# Design review: a three-helix minibinder against a RelE/ParE family toxin

The target was a type II toxin-antitoxin system RelE/ParE family toxin from Treponema. In bacteria, toxins of this family are typically held in check by a partner antitoxin. Structures and binding outcomes alike were computed here; none was measured.

Target sequence: MAYKVILSPEAINDIQNIYDYIAYEKQSVINAEAQLSRLQKEITQLDTLPNAFRLYPKEPWHSRGLRYFPIDNYLIFYTVDENNQTVNVLRVIGGQMDLSQIWK

The starting design was a 94-residue minibinder that laid two of its helices, the first and the third, against the target.

Starting design: DEEDKLYWAIVKILSKIYAILEEIEANKDKDQKLVDKLAKKAMKLFKKLEPLLKKVDKENRKGTFKDVRRIAKALIKAVKNEDDKKFFREFANQ

Predicted structure:
Amino acid sequence: MAYKVILSPEAINDIQNIYDYIAYEKQSVINAEAQLSRLQKEITQLDTLPNAFRLYPKEPWHSRGLRYFPIDNYLIFYTVDENNQTVNVLRVIGGQMDLSQIWK
Amino acid sequence: DEEDKLYWAIVKILSKIYAILEEIEANKDKDQKLVDKLAKKAMKLFKKLEPLLKKVDKENRKGTFKDVRRIAKALIKAVKNEDDKKFFREFANQ
């Protein structure tokens, strides 16, 4: 029943950069840990409801099945591989970023 | 934005239904009275879900209903009451 949730190297790096910014630039390890915990919780939820969130509207990503959802100030981008029952989390991006530059 | 709020509302309700399914599966051979109560709770959540699903645009309905069907089918297998199975079958056949 459950899908296996896999984080890409890029998504892992995105999450680490988020943690480092909050922990060290903003000097709040407590807030960094809280943000990481919330990201992990919502990403893990994809194991049961991988198809519930909408497709990214821009081609070729829409046709490729790129899905996304917001949490706090971030967007989680992922794809679902039904054949292998996996969810591939591709990026975790600040919601203020220009998505057209990321998904060219 | 308003579209993000719709999908989050759907996911929150589905997550609650899934948690109820797990609780039903854990208790189905132990406490039929609890299972019946949990099934009614899941039905109320499906009723709340239905109008939200109608708001999902056509491109995204196919994916969203995939998860709905999967959970409904598991509920049919987990409950014993035939009226409850009949209710969930409506969502399993979407």

At the start of helix 1, the binder's Asp1, Glu3 and Asp4 formed salt bridges with target Arg54. Tyr7, Trp8 and Val11 followed, packing around target Phe53, with Trp8 also reaching Glu42, Phe69 and Pro70. Further along, Leu14 covered target Leu49, Tyr18 met Met1 and Thr48, and Leu21 met Met1.

Helix 3 supplied most of the polar contacts. Glu59 bonded to target His62, Asn60 to the backbone of Leu55, Asp67 to the loop at Asn51 and Ala52, and Arg70 to the backbone of Thr48. Lys66 paired with target Glu82, while the backbone of Thr64 bonded to that of Asn51. This design was the first reference.

## 1. Arg70Tyr

Bottom line on Arg70Tyr: poorer predicted binding, so the reference stayed as it was. Arg70 sat on helix 3, where its side chain hydrogen-bonded to the backbone of target Thr48. The mutant's interface was not modelled with confidence, so no contact could be assigned to Tyr70. Tyrosine is aromatic and uncharged, and it probably could not stand in for arginine's long, charged side chain.

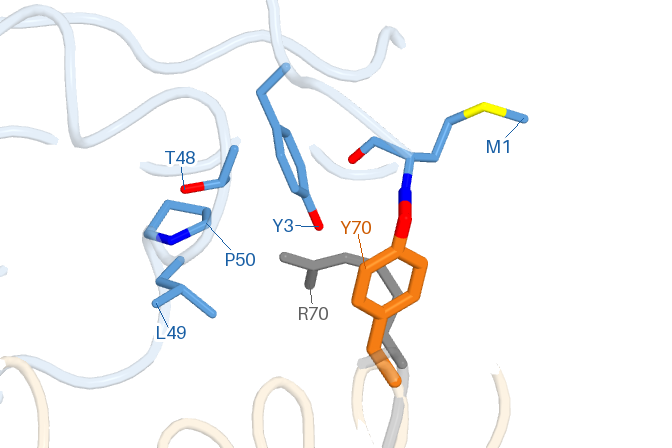
Arg70Tyr, with the old side chain in gray, the new one in orange and target residues including Met1, Tyr3 and Thr48 in blue. Here and below, any dashes link polar atoms that lie close in one sampled model; the description keeps to bonds found in a majority of the models.

## 2. Leu14Ile and Asp67Asn

The grip of the variant with Leu14Ile and Asp67Asn was predicted to be looser than before, and neither substitution was kept. In the reference, Leu14 on helix 1 packed on target Leu49. Asp67 on helix 3 touched Leu49 and Asn51, and hydrogen-bonded to the Asn51 side chain and to the backbones of Asn51 and Ala52. Neither new residue had a dependable modelled position. Asparagine is close to aspartate in size but carries no charge, which may have mattered; the pairing leaves each substitution's share unknown.

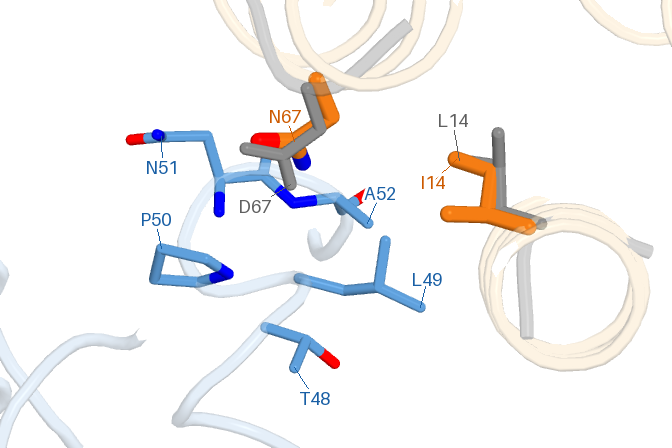
Leu14Ile and Asp67Asn laid onto the earlier design's pose, near target Leu49, Asn51 and Ala52.

## 3. Tyr7His and Asp67Val

Per the model, Tyr7His together with Asp67Val probably impaired recognition of the target, and the reference was unchanged. Tyr7, on helix 1, had packed on target Phe53 and Arg54, while Asp67 had held the Asn51–Ala52 loop through hydrogen bonds. The mutant's contacts could not be read reliably. Valine's side chain cannot hydrogen-bond, so the loss of aspartate's polar contacts is a plausible reason, though the histidine may have contributed.

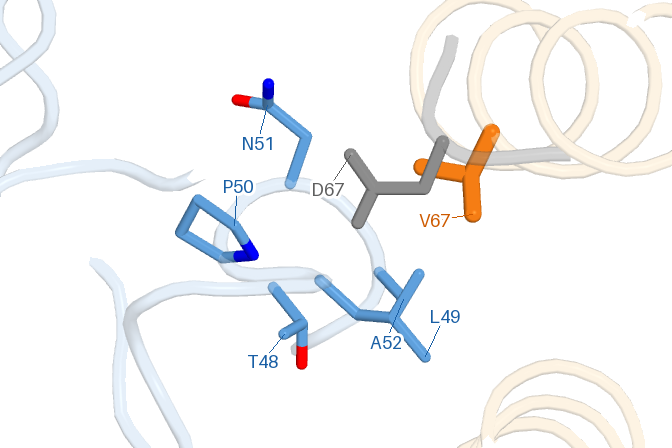
Asp67Val beside target Leu49, Pro50, Asn51 and Ala52.

## 4. Asp4Tyr and Thr64Leu

The binder carrying Asp4Tyr and Thr64Leu was predicted to roughly match the reference in binding the target, and was not carried forward. On helix 1, Asp4 had paired with target Arg54 and packed on Pro70; Tyr4 kept only the Pro70 contact. On helix 3, Leu64 kept the backbone bond to Asn51 and added packing on Ala52.

Elsewhere, Val11 gained contact with target Leu49, but Asp1 lost its salt bridge to Arg54 and Trp8 its hydrogen bond to the Pro70 backbone. The added nonpolar contact may have been offset by the lost polar ones.

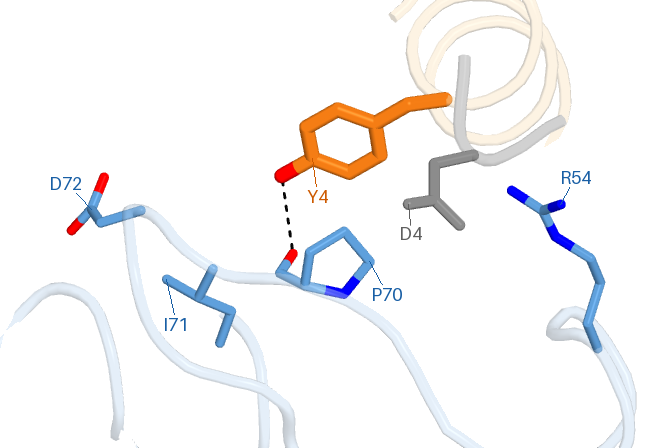
Asp4Tyr near target Arg54 and Pro70.

## 5. Ala74Val

Ala74Val binding outlook: likely negative, by prediction, and the reference stood. Ala74 lay on helix 3 at the edge of the interface, with only a marginal contact to target Met1. No trustworthy position emerged for Val74. Valine is bulkier than alanine and might have crowded this edge, but the contacts do not explain the result.

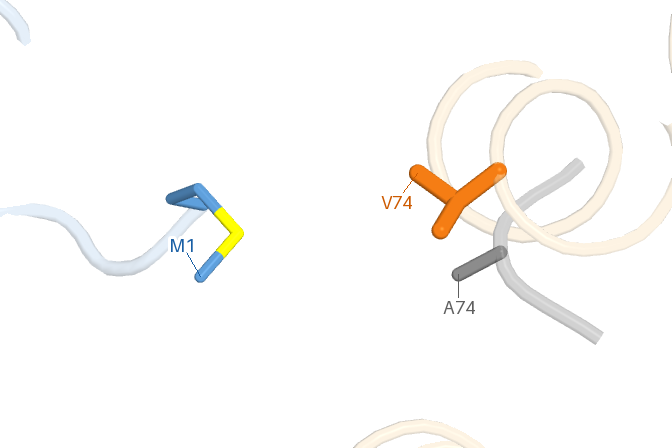
Ala74Val beside target Met1.

## 6. Glu59Thr and Lys66Arg

Bottom line on Glu59Thr with Lys66Arg: poorer predicted binding, and both were dropped. Both positions are on helix 3. Glu59 had hydrogen-bonded to and packed on target His62, and Lys66 had formed a salt bridge with target Glu82. The mutant's interface was too uncertain to show what replaced these contacts. Threonine is shorter than glutamate and uncharged, so it may have given up the His62 contact. Arginine keeps lysine's positive charge, which makes its part harder to judge.

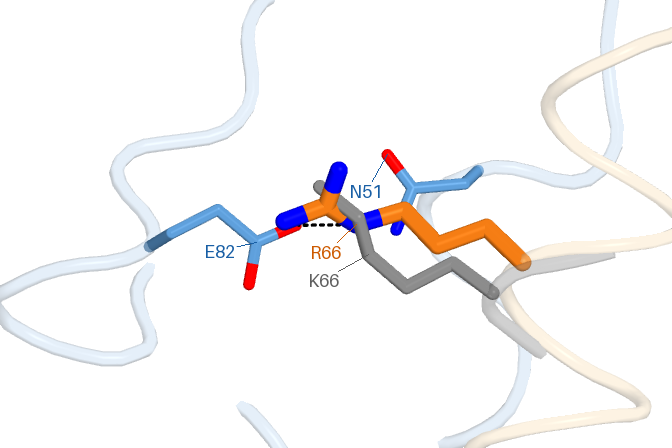
Lys66Arg with target Asn51 and Glu82.

## 7. Asp1Ala and Arg70Met

The grip of the Asp1Ala and Arg70Met variant was predicted to be looser than before, leaving the reference in place. Asp1, in the loop ahead of helix 1, had paired with target Arg54; Arg70, on helix 3, had bonded to the Thr48 backbone. Neither replacement was placed confidently. Both substitutions removed a charge, and neither new side chain can form a salt bridge, which may account for the loss. The two effects cannot be separated here.

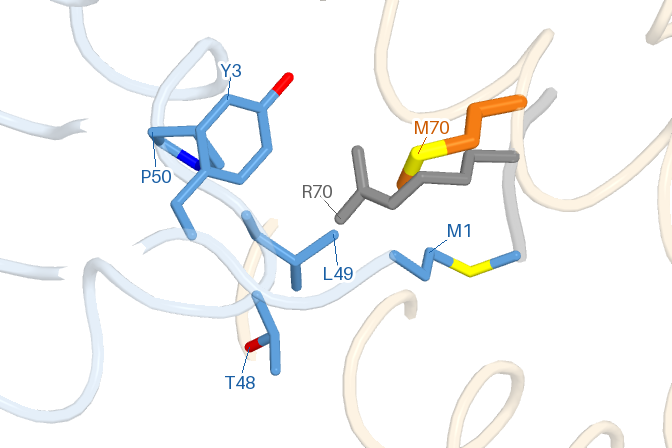
Arg70Met near target Met1, Tyr3 and Thr48.

## 8. Lys66Arg and Ile71Pro

Per the model, Lys66Arg combined with Ile71Pro probably impaired recognition of the target, and the reference was kept. Lys66 had its salt bridge with target Glu82, and Ile71, also on helix 3, made only slight contact with target Leu49. The mutant yielded no reliable contacts. Proline is poorly tolerated within helices, so a disturbed helix 3 is a reasonable suspicion, but the arginine was present too.

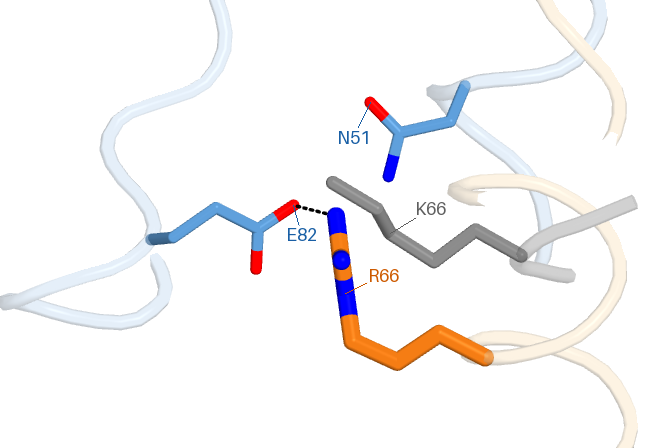
Lys66Arg with target Asn51 and Glu82, from the mutant that also carried Ile71Pro.

## 9. Leu14Phe and Gly63Gln

The binder carrying Leu14Phe and Gly63Gln was predicted to underperform the reference, so neither substitution was retained. Leu14 had packed on target Leu49 from helix 1. Gly63 sat on helix 3, just grazing target Asn51 and Arg67. Neither new side chain could be positioned with confidence. Both are considerably larger than the residues they replaced, so crowding is a possible cause, with the blame undivided.

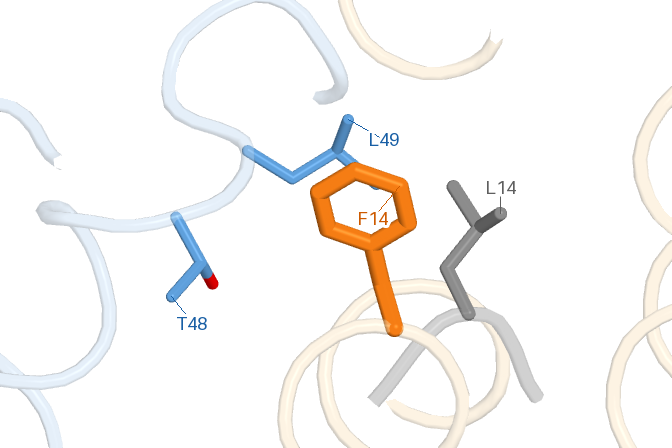
Leu14Phe beside target Thr48 and Leu49.

## 10. Asn60Asp and Val79Ile

Asn60Asp plus Val79Ile binding outlook: likely negative, by prediction, and the reference did not change. Asn60, on helix 3, had packed on target Arg54 and hydrogen-bonded to the Leu55 backbone. Val79 lay in a loop with no lasting target contact. The mutant's interface remained unresolved. Aspartate adds a negative charge and cannot donate a hydrogen bond from its side chain as asparagine can, which may have cost the Leu55 contact, but the contacts do not settle the matter.

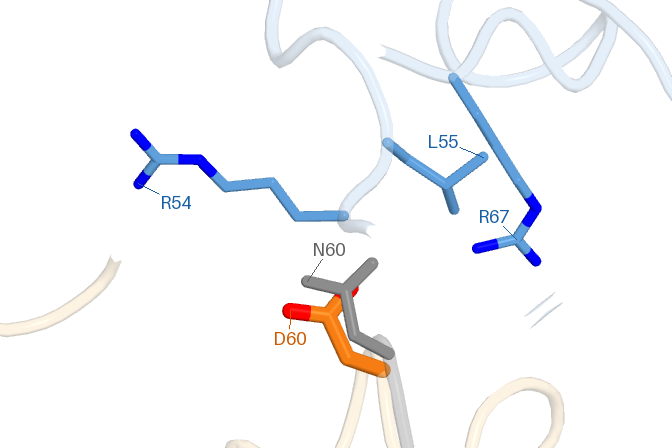
Asn60Asp near target Arg54, Leu55 and Arg67.

## 11. Thr64Ile

Bottom line on Thr64Ile: much improved predicted binding, and the mutant became the new reference. Thr64 faced the target's Asn51–Ala52 loop from helix 3, contributing a bond between its backbone and that of Asn51. Ile64 kept that bond and added packing on target Ala52. Elsewhere, Glu59 gained contact with target Leu55. Isoleucine is more nonpolar than threonine, which probably suited the small, nonpolar Ala52. Leu64 had made the same two contacts earlier, but alongside the change at Asp4.

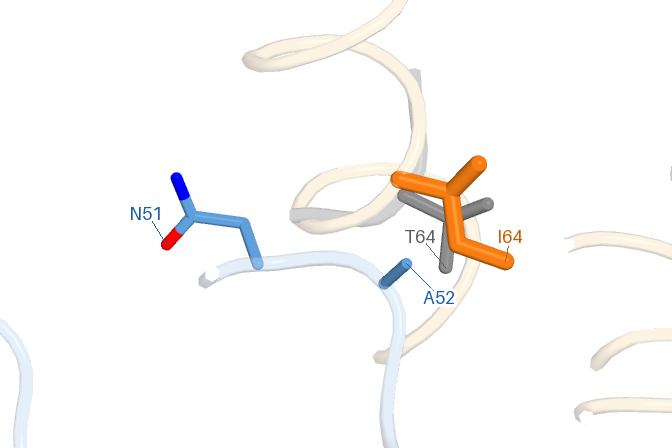
Thr64Ile beside target Asn51 and Ala52.

## 12. Tyr18Leu and Val68Ile

The grip of the Tyr18Leu and Val68Ile variant was predicted to be tighter than before, and both substitutions were carried forward. Tyr18, on helix 1, had packed on target Met1 and Thr48; Leu18 gave up Met1, kept Thr48 and gained Leu49. Residue 68, on helix 3, had no steady target contact before or after.

Ser15 also gained a hydrogen bond to target Gln45, and Asp67 gained packing on Pro50. Leucine meeting leucine is a favorable nonpolar match and may have helped, though Val68Ile was not tested apart from it.

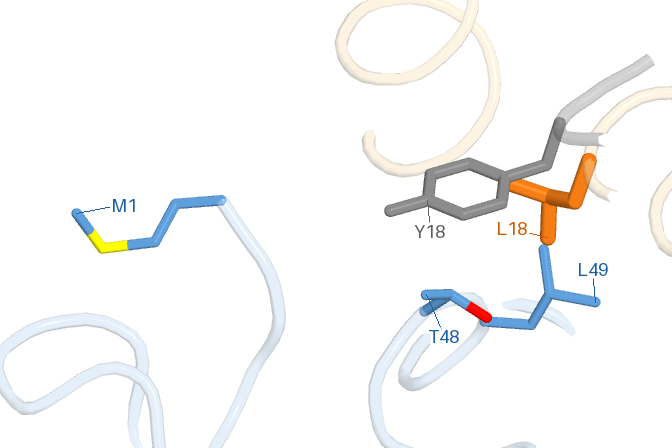
Tyr18Leu near target Met1, Thr48 and Leu49.

## 13. Tyr7Gln and Arg70Met

Per the model, Tyr7Gln with Arg70Met probably impaired recognition of the target severely, and the reference held. Gln7 still touched target Phe53 but lost Arg54. Arg70 had by then packed on target Tyr3 as well as bonding to the Thr48 backbone; Met70 packed on Met1 and Tyr3 without that bond.

The losses spread: Glu3 no longer formed its salt bridge with Arg54, nor Asn60 its bond to the Leu55 backbone. Methionine's uncharged side chain could not replace arginine's hydrogen bond, a likely part of the decline.

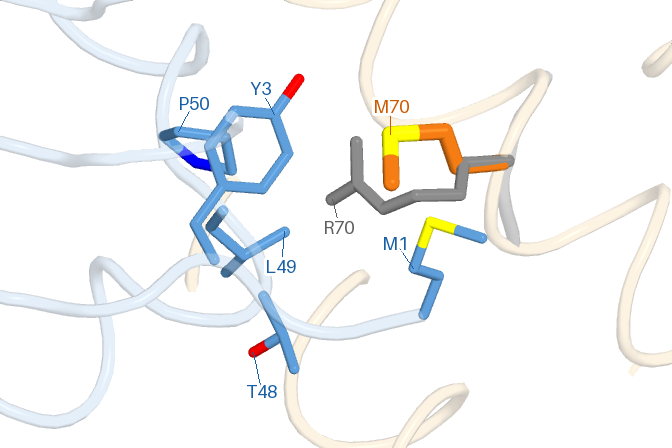
Arg70Met with target Met1, Tyr3 and Thr48, from the mutant that also carried Tyr7Gln.

## 14. Asp67Arg

The binder carrying Asp67Arg was predicted to fall far short of the reference in binding the target, and the substitution was rejected. Asp67 had packed on target Leu49, Pro50 and Asn51 while hydrogen-bonding to Asn51 and to the backbones of Asn51 and Ala52. Arg67 had no confidently modelled position. It is much larger and reverses the charge, so it probably could not fit where the compact, acidic aspartate had been. This mutant tested position 67 alone.

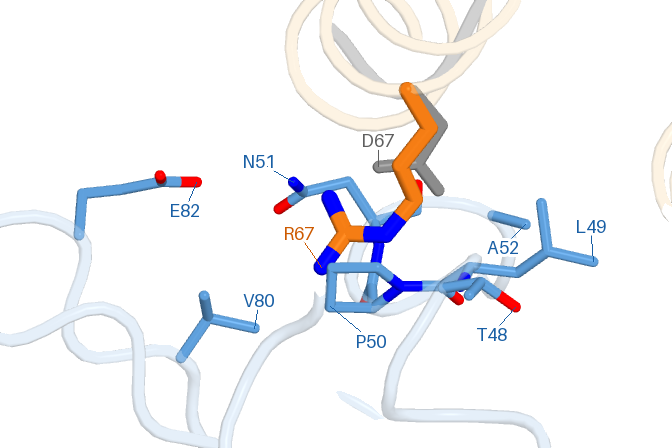
Asp67Arg laid onto the earlier design's pose, with target Leu49, Pro50, Asn51 and Ala52.

## 15. Ser15Arg and Gly63Ala

Ser15Arg plus Gly63Ala binding outlook: likely positive, by prediction, and both entered the new reference. Ser15, on helix 1, had hydrogen-bonded to target Gln45. Arg15 kept that bond, packed on Gln45 and formed a salt bridge with target Glu42. Ala63 still only grazed Asn51 and Arg67.

Val11 gained packing on Ala52, whereas Leu18 lost Thr48 and Ile64 lost its backbone bond to Asn51. Arginine's positive charge suited the acidic Glu42, a probable source of the gain, though alanine's contribution was not isolated.

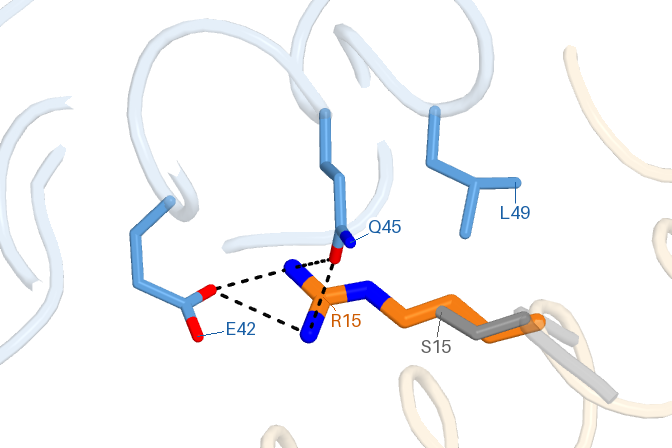
Ser15Arg beside target Glu42, Gln45 and Leu49.

## 16. Leu14Glu and Ala63Leu

Bottom line on Leu14Glu with Ala63Leu: predicted binding was about the same, and the reference was left alone. Glu14 still packed on target Leu49, despite its charge. Leu63 exchanged alanine's marginal contacts for packing on Leu55. Against that, Val11 and Ile64 both lost their packing on Ala52. The new nonpolar contact may simply have balanced those losses.

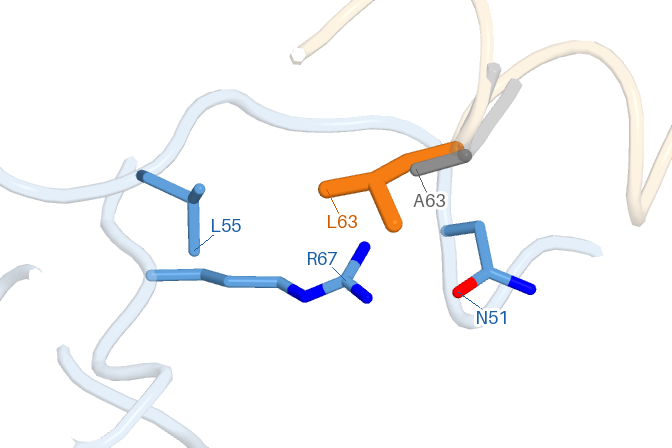
Ala63Leu near target Asn51, Leu55 and Arg67.

## 17. Arg15Leu

The Arg15Leu variant's grip on the target was predicted to be looser than before, so Arg15 remained in the reference. Leu15 kept packing on target Gln45 and added Leu49, but lost both the salt bridge with Glu42 and the hydrogen bond to Gln45. Extra nonpolar contact apparently did not make up for the missing charge and polarity. As a single substitution, this supported arginine over leucine here.

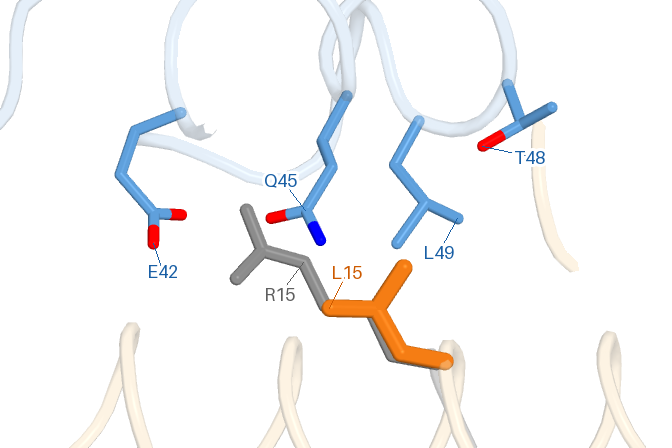
Arg15Leu beside target Glu42, Gln45 and Leu49.

## 18. Glu3Pro and Leu14Arg

Per the model, Glu3Pro with Leu14Arg probably impaired recognition of the target badly, and neither was adopted. Glu3, near the start of helix 1, had packed on and paired with target Arg54; Leu14 had packed on Leu49. No dependable contacts could be assigned to the mutant. Proline removed the negative charge that had faced Arg54, and arginine put a charge where a nonpolar side chain had met Leu49. Either could have contributed.

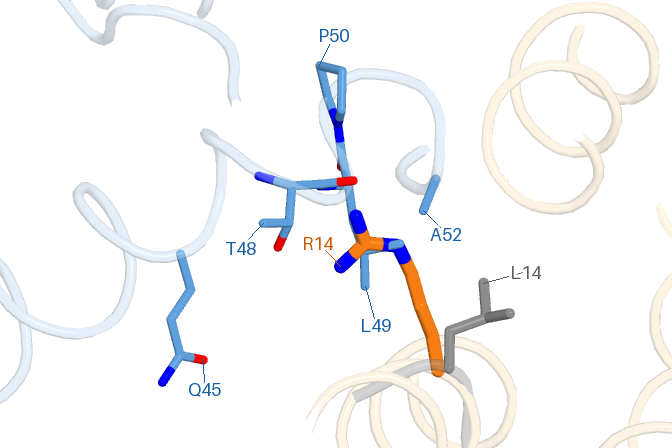
Leu14Arg laid onto the earlier design's pose, near target Gln45, Thr48 and Leu49.

## The final design

The best design was the reference carrying Thr64Ile, Tyr18Leu, Val68Ile, Ser15Arg and Gly63Ala. It was predicted to bind far better than the starting design, through a confidently modelled interface.

Final design: DEEDKLYWAIVKILRKILAILEEIEANKDKDQKLVDKLAKKAMKLFKKLEPLLKKVDKENRKAIFKDIRRIAKALIKAVKNEDDKKFFREFANQ

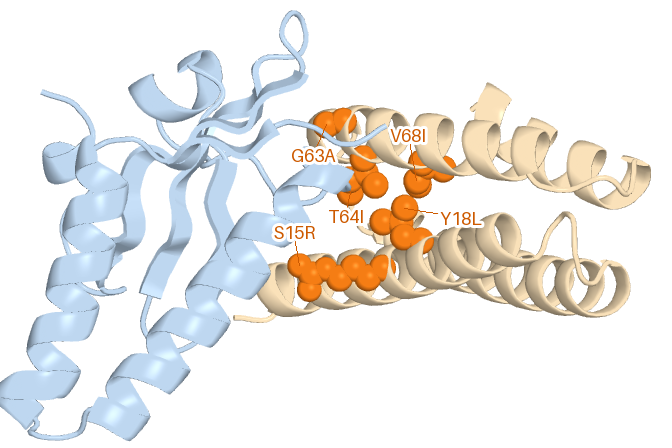
The whole final complex, with the target in pale blue, the binder in pale orange and the side chains that differ from the start as orange spheres.

## What this target wants from a binder

The predictions favored a compact acidic side chain at position 67, facing the target's Leu49–Ala52 loop. Arginine alone was much worse there, and asparagine and valine also fared worse, though each came with another change. Beside it, position 64 favored a nonpolar side chain: isoleucine alone gave a large predicted gain by adding contact with Ala52.

Position 70 favored arginine, which reached the Thr48 backbone. Tyrosine alone was worse, as were both mutants containing methionine. Position 15 also favored arginine, which could engage Glu42 and Gln45 together; leucine lost those polar contacts and was worse.

Around target Arg54, the final design kept acidic residues at positions 1, 3 and 4. Mutants that lost the acid at 1 or 3 were worse, but always with a second change, and Asp4Tyr appeared in a mutant that was merely neutral. Tyr7, Trp8 and Val11 supplied the packing around Phe53; of these, only Tyr7 was varied, and never alone.

Near target Leu49, leucine at 14 and 18 is a sensible nonpolar choice, but not a proven requirement: glutamate at 14 was tolerated alongside Ala63Leu. Asn60 and Glu59 are worth keeping for their contacts with Leu55 and His62, with the caveat that their replacements were tested only in pairs. Lys66 is less certain, since its salt bridge with Glu82 was absent from the final interface.

What the predictions advise against is reversing the charge at 67, or trading the arginines at 15 and 70 for uncharged side chains. Proline in either contacting helix also looks risky, and even the small increase in bulk at Ala74 was unfavorable.